# Minibinder mutations against a Chloroflexota sugar binding domain

The target is the glycosyl hydrolases family 2 sugar binding domain-containing protein from a Chloroflexota bacterium.

Target sequence: MKPIELNDQWRFMRQDVPGSADYSQVSVHDHLWPTLSILKGEALKELVSDEGCVWLRQTFDMPANDECSTWWLEFAEPLQGKAWVNGKPLGGDNKQRFNVTAEVSMGSNLVVLCLDCPLYPDDDHTWRKASCVPYPCE

Starting minibinder: SRLRFSSPLRLLQYFLNYYHDVVTAGGEDIEEAIEFLGEAIDEYADDADMPEVVATLERMLQELREQ

Predicted starting complex, target first:
């Protein structure tokens, strides 16, 4: 099975006051949110450079799995915030990789991030780079 | 009643947050939201820098009317 890249399909919304709303739930209607693919350069920098937080939401499709695998949500950098998969909060001591095997299922899966701002975007926007990666069971 | 923001994108973020507050609050505020969004569309309709904002506002208005 191949890693599932999550880099370009994030739906994005800025929240100036952290905690003023909770957009982690599956039921949130995010279809009007702009995607990061249309937020470029200076506009994106403007939205993430002031204090506040940003919400990122993306669905991905998991194939039928005939093999025993564990699934890990892995970020290019330690997460500066919180994450959910299918409405379930992710925890643990490691903010760069999360075992999501229990949270994901065949078909459509939702990943949500709430990231603390300011973020310091580089040319590659590594602060939002993520993959869902399968590993063989023991 | 014109909102003052540094960019069209900041204005869009304001309206997205407003829209979500309305839809999570239940039905009582929907008529006021429809009037407010309609006024915003009228205010920005002729602004060449705001086509994405206006398009999103029109979509929000359509969805509220379908409630």
């Amino acid at each position: 099975m191949k890693p599932i890249e999550l880099n370009d399909q994030w739906r994005f919304m800025r929240q100036d006051v952290p905690g003023s709303a909770d957009y982690s739930q599956v039921s949130v209607h995010d279809h009007l949110w702009p995607t990061l693919s249309i937020l470029k350069g200076e506009a994106l920098k403007e939205l993430v450079s002031d204090e506040g937080c940003v919400w990122l939401r993306q669905t991905f499709d998991m194939p039928a799995n005939d093999e025993c695998s564990t699934w890990w949500l892995e970020f290019a950098e330690p997460l500066q915030g919180k994450a959910w998969v299918n409405g379930k909060p992710l925890g643990g001591d490691n903010k760069q990789r999360f075992n999501v095997t229990a949270e994901v299922s065949m078909g459509s899966n939702l990943v949500v991030l709430c990231l603390d701002c300011p973020l310091y975007p580089d040319d590659d926007h590594t602060w939002r780079k993520a993959s869902c990666v399968p590993y063989p069971c023991e | 009643s014109r909102l003052r923001f540094s960019s069209p994108l900041r204005l869009l973020q304001y309206f997205l947050n407003y829209y979500h507050d309305v839809v999570t609050a239940g039905g009582e505020d929907i008529e006021e939201a429809i009037e407010f969004l309609g006024e915003a569309i009228d205010e920005y309709a002729d602004d060449a820098d705001m086509p994405e904002v206006v398009a999103t506002l029109e979509r929000m208005l359509q969805e509220l009317r379908e409630q």

Every structure and binding outcome here is a computational prediction, not a measurement.

## Trial 1: R10D

In the binder's first helix, R10 forms salt bridges with target D16 and D50, hydrogen bonds to the E46 backbone and rests against L47, despite the like-charged R14 nearby. R10D is predicted to destabilize the complex, and the model cannot place the binder reliably. Aspartate probably turns attraction to the acidic pair into repulsion. The starting design remains the reference, the best design so far.

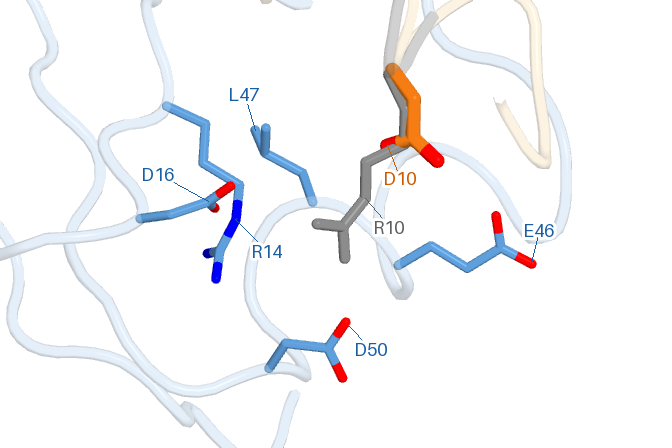
R10D with target R14, D16, E46, L47 and D50; the old side chain is gray, the new one orange and the target's residues blue. Here and below, any dashes link polar atoms that lie close in one sampled model; the description keeps to bonds found in a majority of the models.

## Trial 2: L9M

Binder L9, early in helix 1, sits against target L39, A43 and L47. Swapping in methionine is predicted to stabilize the complex, so this becomes the reference. M9 keeps L39 and A43 but leaves L47, and binder N17 loses touch with target M13. A flexible side chain may suit this nonpolar patch, though the contacts alone don't explain the gain.

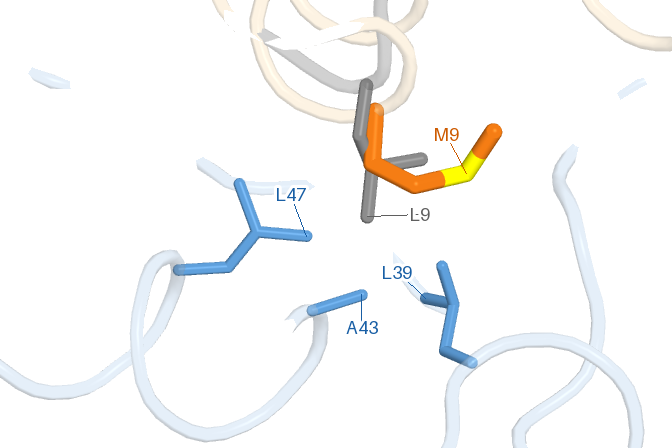
L9M beside target L39, A43 and L47.

## Trial 3: N17L

In the new reference, N17 on binder helix 1 hydrogen bonds to the backbone of target R14. A leucine here is predicted to destabilize the complex and is dropped. It touches target M13 and Y23, but its side chain cannot hydrogen bond, and the added packing apparently doesn't compensate.

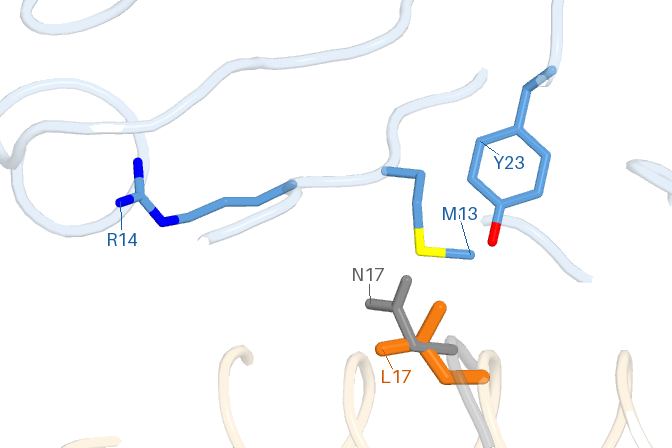
N17L with target M13, R14 and Y23.

## Trial 4: R59Q

R59, on binder helix 3, leans on target L32. With glutamine, the predicted stability of the complex is essentially unchanged, and the reference stays. Q59 also reaches L32, suggesting that this contact doesn't require a positive charge.

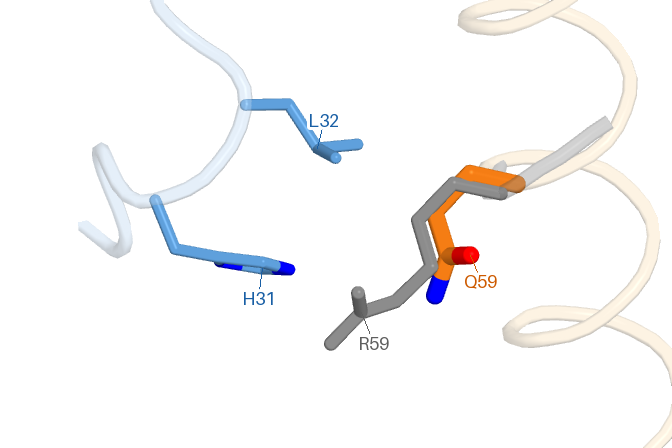
R59Q near target H31 and L32.

## Trial 5: Y19H

Binder Y19 covers target L32 from helix 1. Y19H is predicted to destabilize the complex severely and is discarded. The smaller, more polar histidine only grazes L32, which is the likely cost.

Elsewhere, binder Q13 trades its contacts with target M13, L47 and the R14 backbone for a hydrogen bond to D16. Binder M9 picks up target E46, and binder E52 picks up target I38.

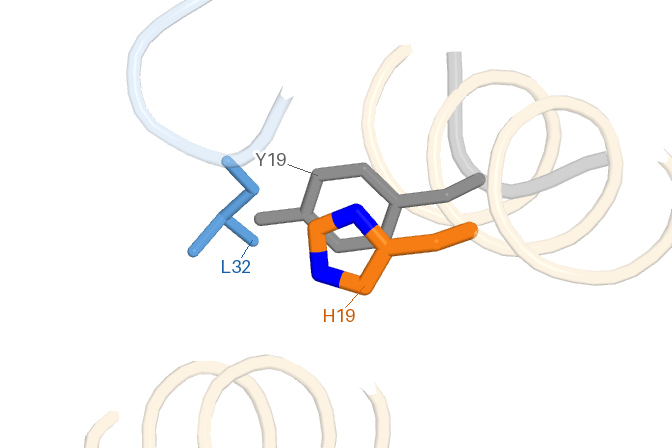
Y19H next to target L32.

## Trial 6: V23L

Binder V23, further along helix 1, has no consistent contact with the target. Lengthening it to leucine is predicted to stabilize the complex, and the mutation joins the reference. L23 just brushes target H29, while binder Q13 loses target M13. So light a contact is an incomplete explanation; leucine's greater preference for helices may also help.

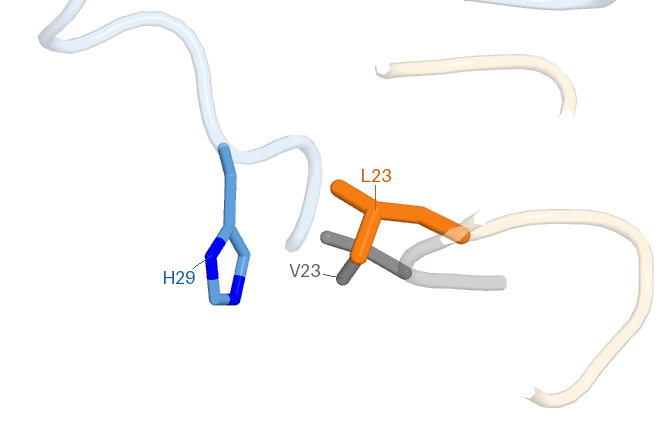
V23L near target H29.

## Trial 7: L16F

From the middle of helix 1, binder L16 nestles among target M13, L32, W33 and P34. Phenylalanine is predicted to destabilize the complex greatly, so leucine stays. No dependable binding arrangement emerges. The ring is hydrophobic, but probably has the wrong size or shape for this site.

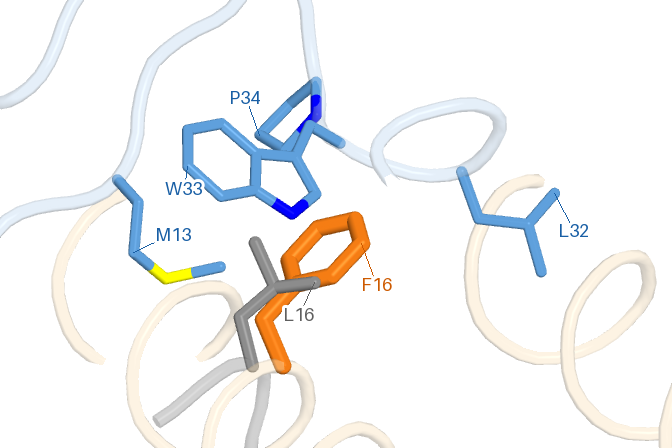
L16F among target M13, L32, W33 and P34.

## Trial 8: R59Y

This mutation replaces binder R59, still resting on target L32, with tyrosine. It is predicted to destabilize the complex and is not kept. Y59 touches both H31 and L32, but binder E63 stops packing against target H31, and binder H20 loses its hydrogen bond to the target H29 backbone. The ring may gain its contact at the expense of existing ones.

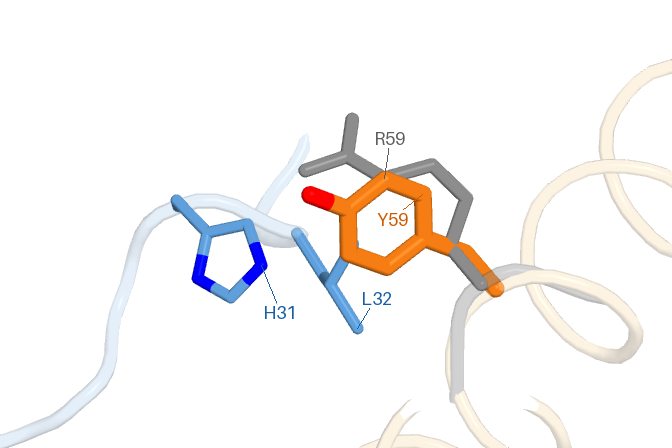
R59Y beside target H31 and L32.

## Trial 9: L16Y

Tyrosine now takes the place of binder L16 against target M13, L32, W33 and P34. The complex is predicted to be strongly destabilized, and the reference holds. Again the binder's placement is uncertain. Tyrosine presumably shares phenylalanine's poor fit while adding a hydroxyl to a nonpolar site.

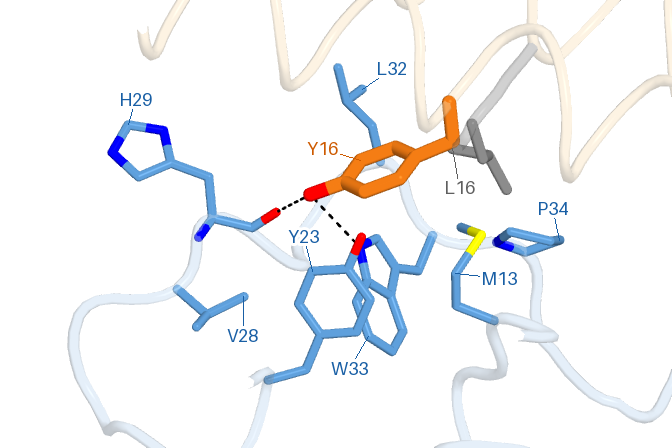
L16Y with target M13, Y23, V28, H29, L32, W33 and P34.

## Trial 10: L23F

Binder L23 makes only glancing contact with target H29. Changing it to phenylalanine is predicted to destabilize the complex, so L23 is retained. F23 finds no lasting partner on the target. With both valine and phenylalanine behind leucine, shape seems to matter more than bulk.

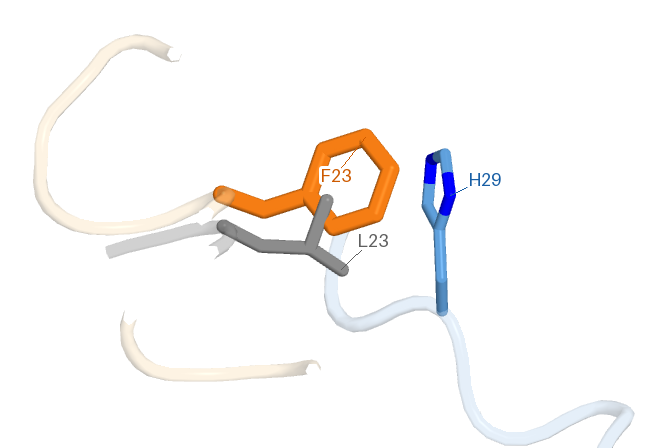
L23F near target H29.

## Trial 11: L16W

Here tryptophan replaces binder L16 in the cluster of target M13, L32, W33 and P34. The mutation is predicted to destabilize the complex sharply and is set aside. As with the other aromatics, the model gives no trustworthy arrangement, consistent with a site too tight for rings.

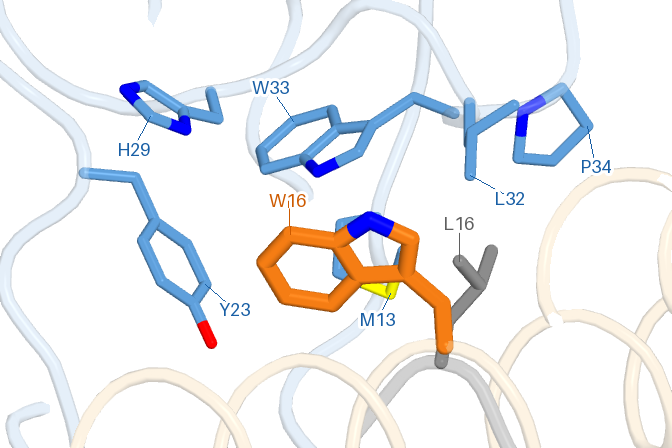
L16W with target M13, Y23, H29, L32, W33 and P34.

## Trial 12: R59Q

Glutamine again replaces binder R59 against target L32, now in a reference carrying V23L. This time it is predicted to destabilize the complex, and R59 stays.

Q59 keeps L32, and binder N17 gains a hydrogen bond to target Y23. However, binder H20 loses its packing with target M13 and its hydrogen bonds to W33 and the H29 backbone. Those indirect losses may explain the result, so a neutral mutation need not stay neutral in a new background.

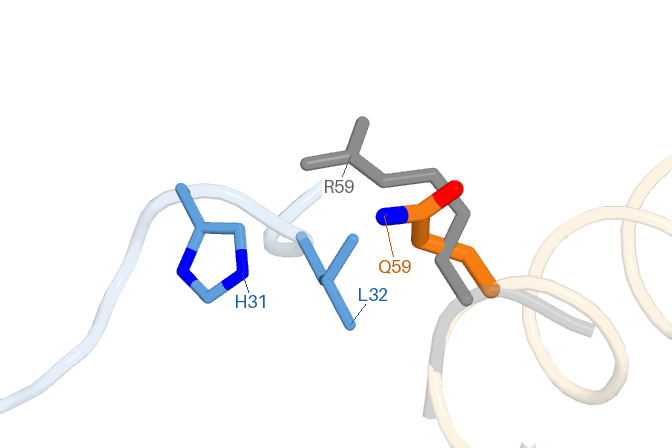
R59Q with target H31 and L32.

## Trial 13: E52Y

E52, on binder helix 3, has no persistent target contact in the reference. Tyrosine here is predicted to stabilize the complex and is carried forward. Y52 lies against target P34 and I38. Its broad ring probably covers this nonpolar surface in a way that charged glutamate cannot.

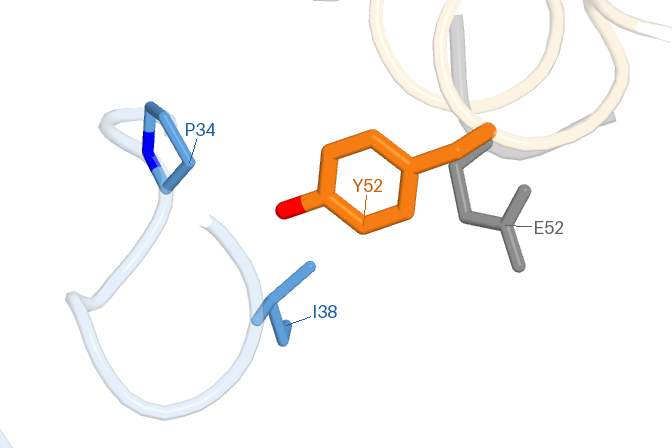
E52Y beside target P34 and I38.

## Trial 14: M60A

Binder M60 meets target L32 from helix 3. Trimming it to alanine is predicted to destabilize the complex substantially, so methionine remains. A60 scarcely reaches L32, likely leaving a gap.

Helix 1 is affected too: binder L16 loses target W33, binder H20 loses target M13, and binder Q13 shifts its packing from target R14 to M13. M60 may therefore also support the surrounding interface.

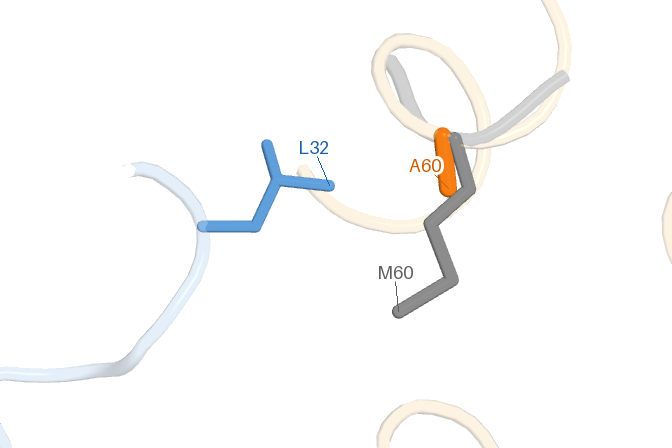
M60A next to target L32.

## Trial 15: L16I

In the current reference, binder L16 touches target M13, L32 and W33. Its isomer isoleucine is predicted to destabilize the complex heavily and is rejected. I16 keeps M13 and W33 but loses L32.

Binder Q13 swaps target F12 for M13, binder M9 loses target A43, and binder N17 loses its hydrogen bond to the target R14 backbone. Since isoleucine matches leucine in size but branches nearer the backbone, this site appears to select for shape as well.

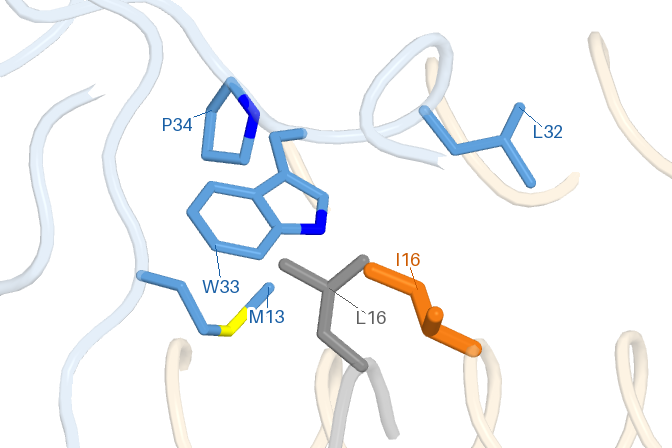
L16I among target M13, L32, W33 and P34.

## Trial 16: R59E

This mutation reverses the charge of binder R59, which rests on target L32. The complex is predicted to be destabilized, and the reference is unchanged. E59 still touches L32, but binder H20 no longer packs against target W33. Every replacement at 59 keeps L32, while each destabilizing one disturbs H20, hinting at an indirect role for arginine.

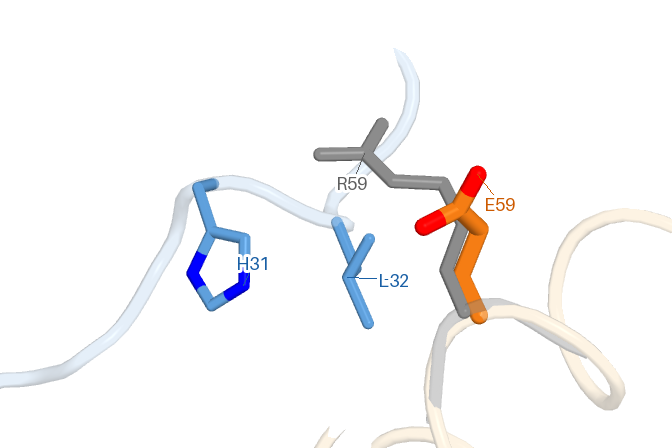
R59E near target H31 and L32.

## Trial 17: H20V

Binder H20, on helix 1, contacts target M13, Y23, H29 and W33, with hydrogen bonds to W33 and the H29 backbone. Valine is predicted to destabilize the complex drastically and is not adopted.

V20 retains only Y23 and W33, without the hydrogen bonds. Binder N17 gains contact with target M13 and a hydrogen bond to Y23, evidently too little to compensate. Histidine's combination of a flat ring and polar nitrogens seems important here.

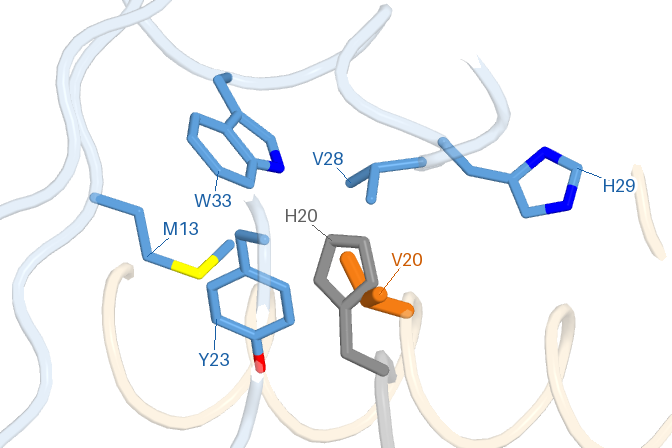
H20V with target M13, Y23, V28, H29 and W33.

## The final design and what the target wants

The best design comes from trial 13 and carries L9M, V23L and E52Y. Its modelled interface is confident, and it is predicted to form a much more stable complex than the starting design.

Final minibinder: SRLRFSSPMRLLQYFLNYYHDVLTAGGEDIEEAIEFLGEAIDEYADDADMPYVVATLERMLQELREQ

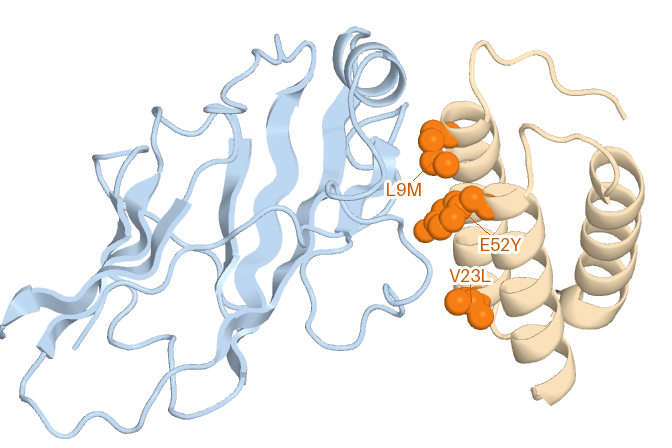
The final complex, with the target pale blue, the binder pale orange and the side chains that differ from the start as orange spheres.

The predictions favor close nonpolar packing around target M13, L32 and W33. That means leucine at binder position 16, with large side chains such as Y19 and M60 covering target L32. Toward the edges, they favor binder M9 against target L39 and A43, binder L23 beside target H29, and binder Y52 over target P34 and I38.

Among polar residues, they favor binder R10 facing target D16 and D50, binder N17 bonding to the target R14 backbone, and binder H20 bonding to target W33 and the H29 backbone. No replacement improves on binder R59. Binder S7, L12, Q13 and E63 also contact the target, but their preferences are untested.

In the binder, the predictions argue against aromatics or isoleucine at 16, smaller residues at 19 or 60, aspartate at 10, phenylalanine at 23, and trading the hydrogen bonds at 17 or 20 for purely nonpolar contact.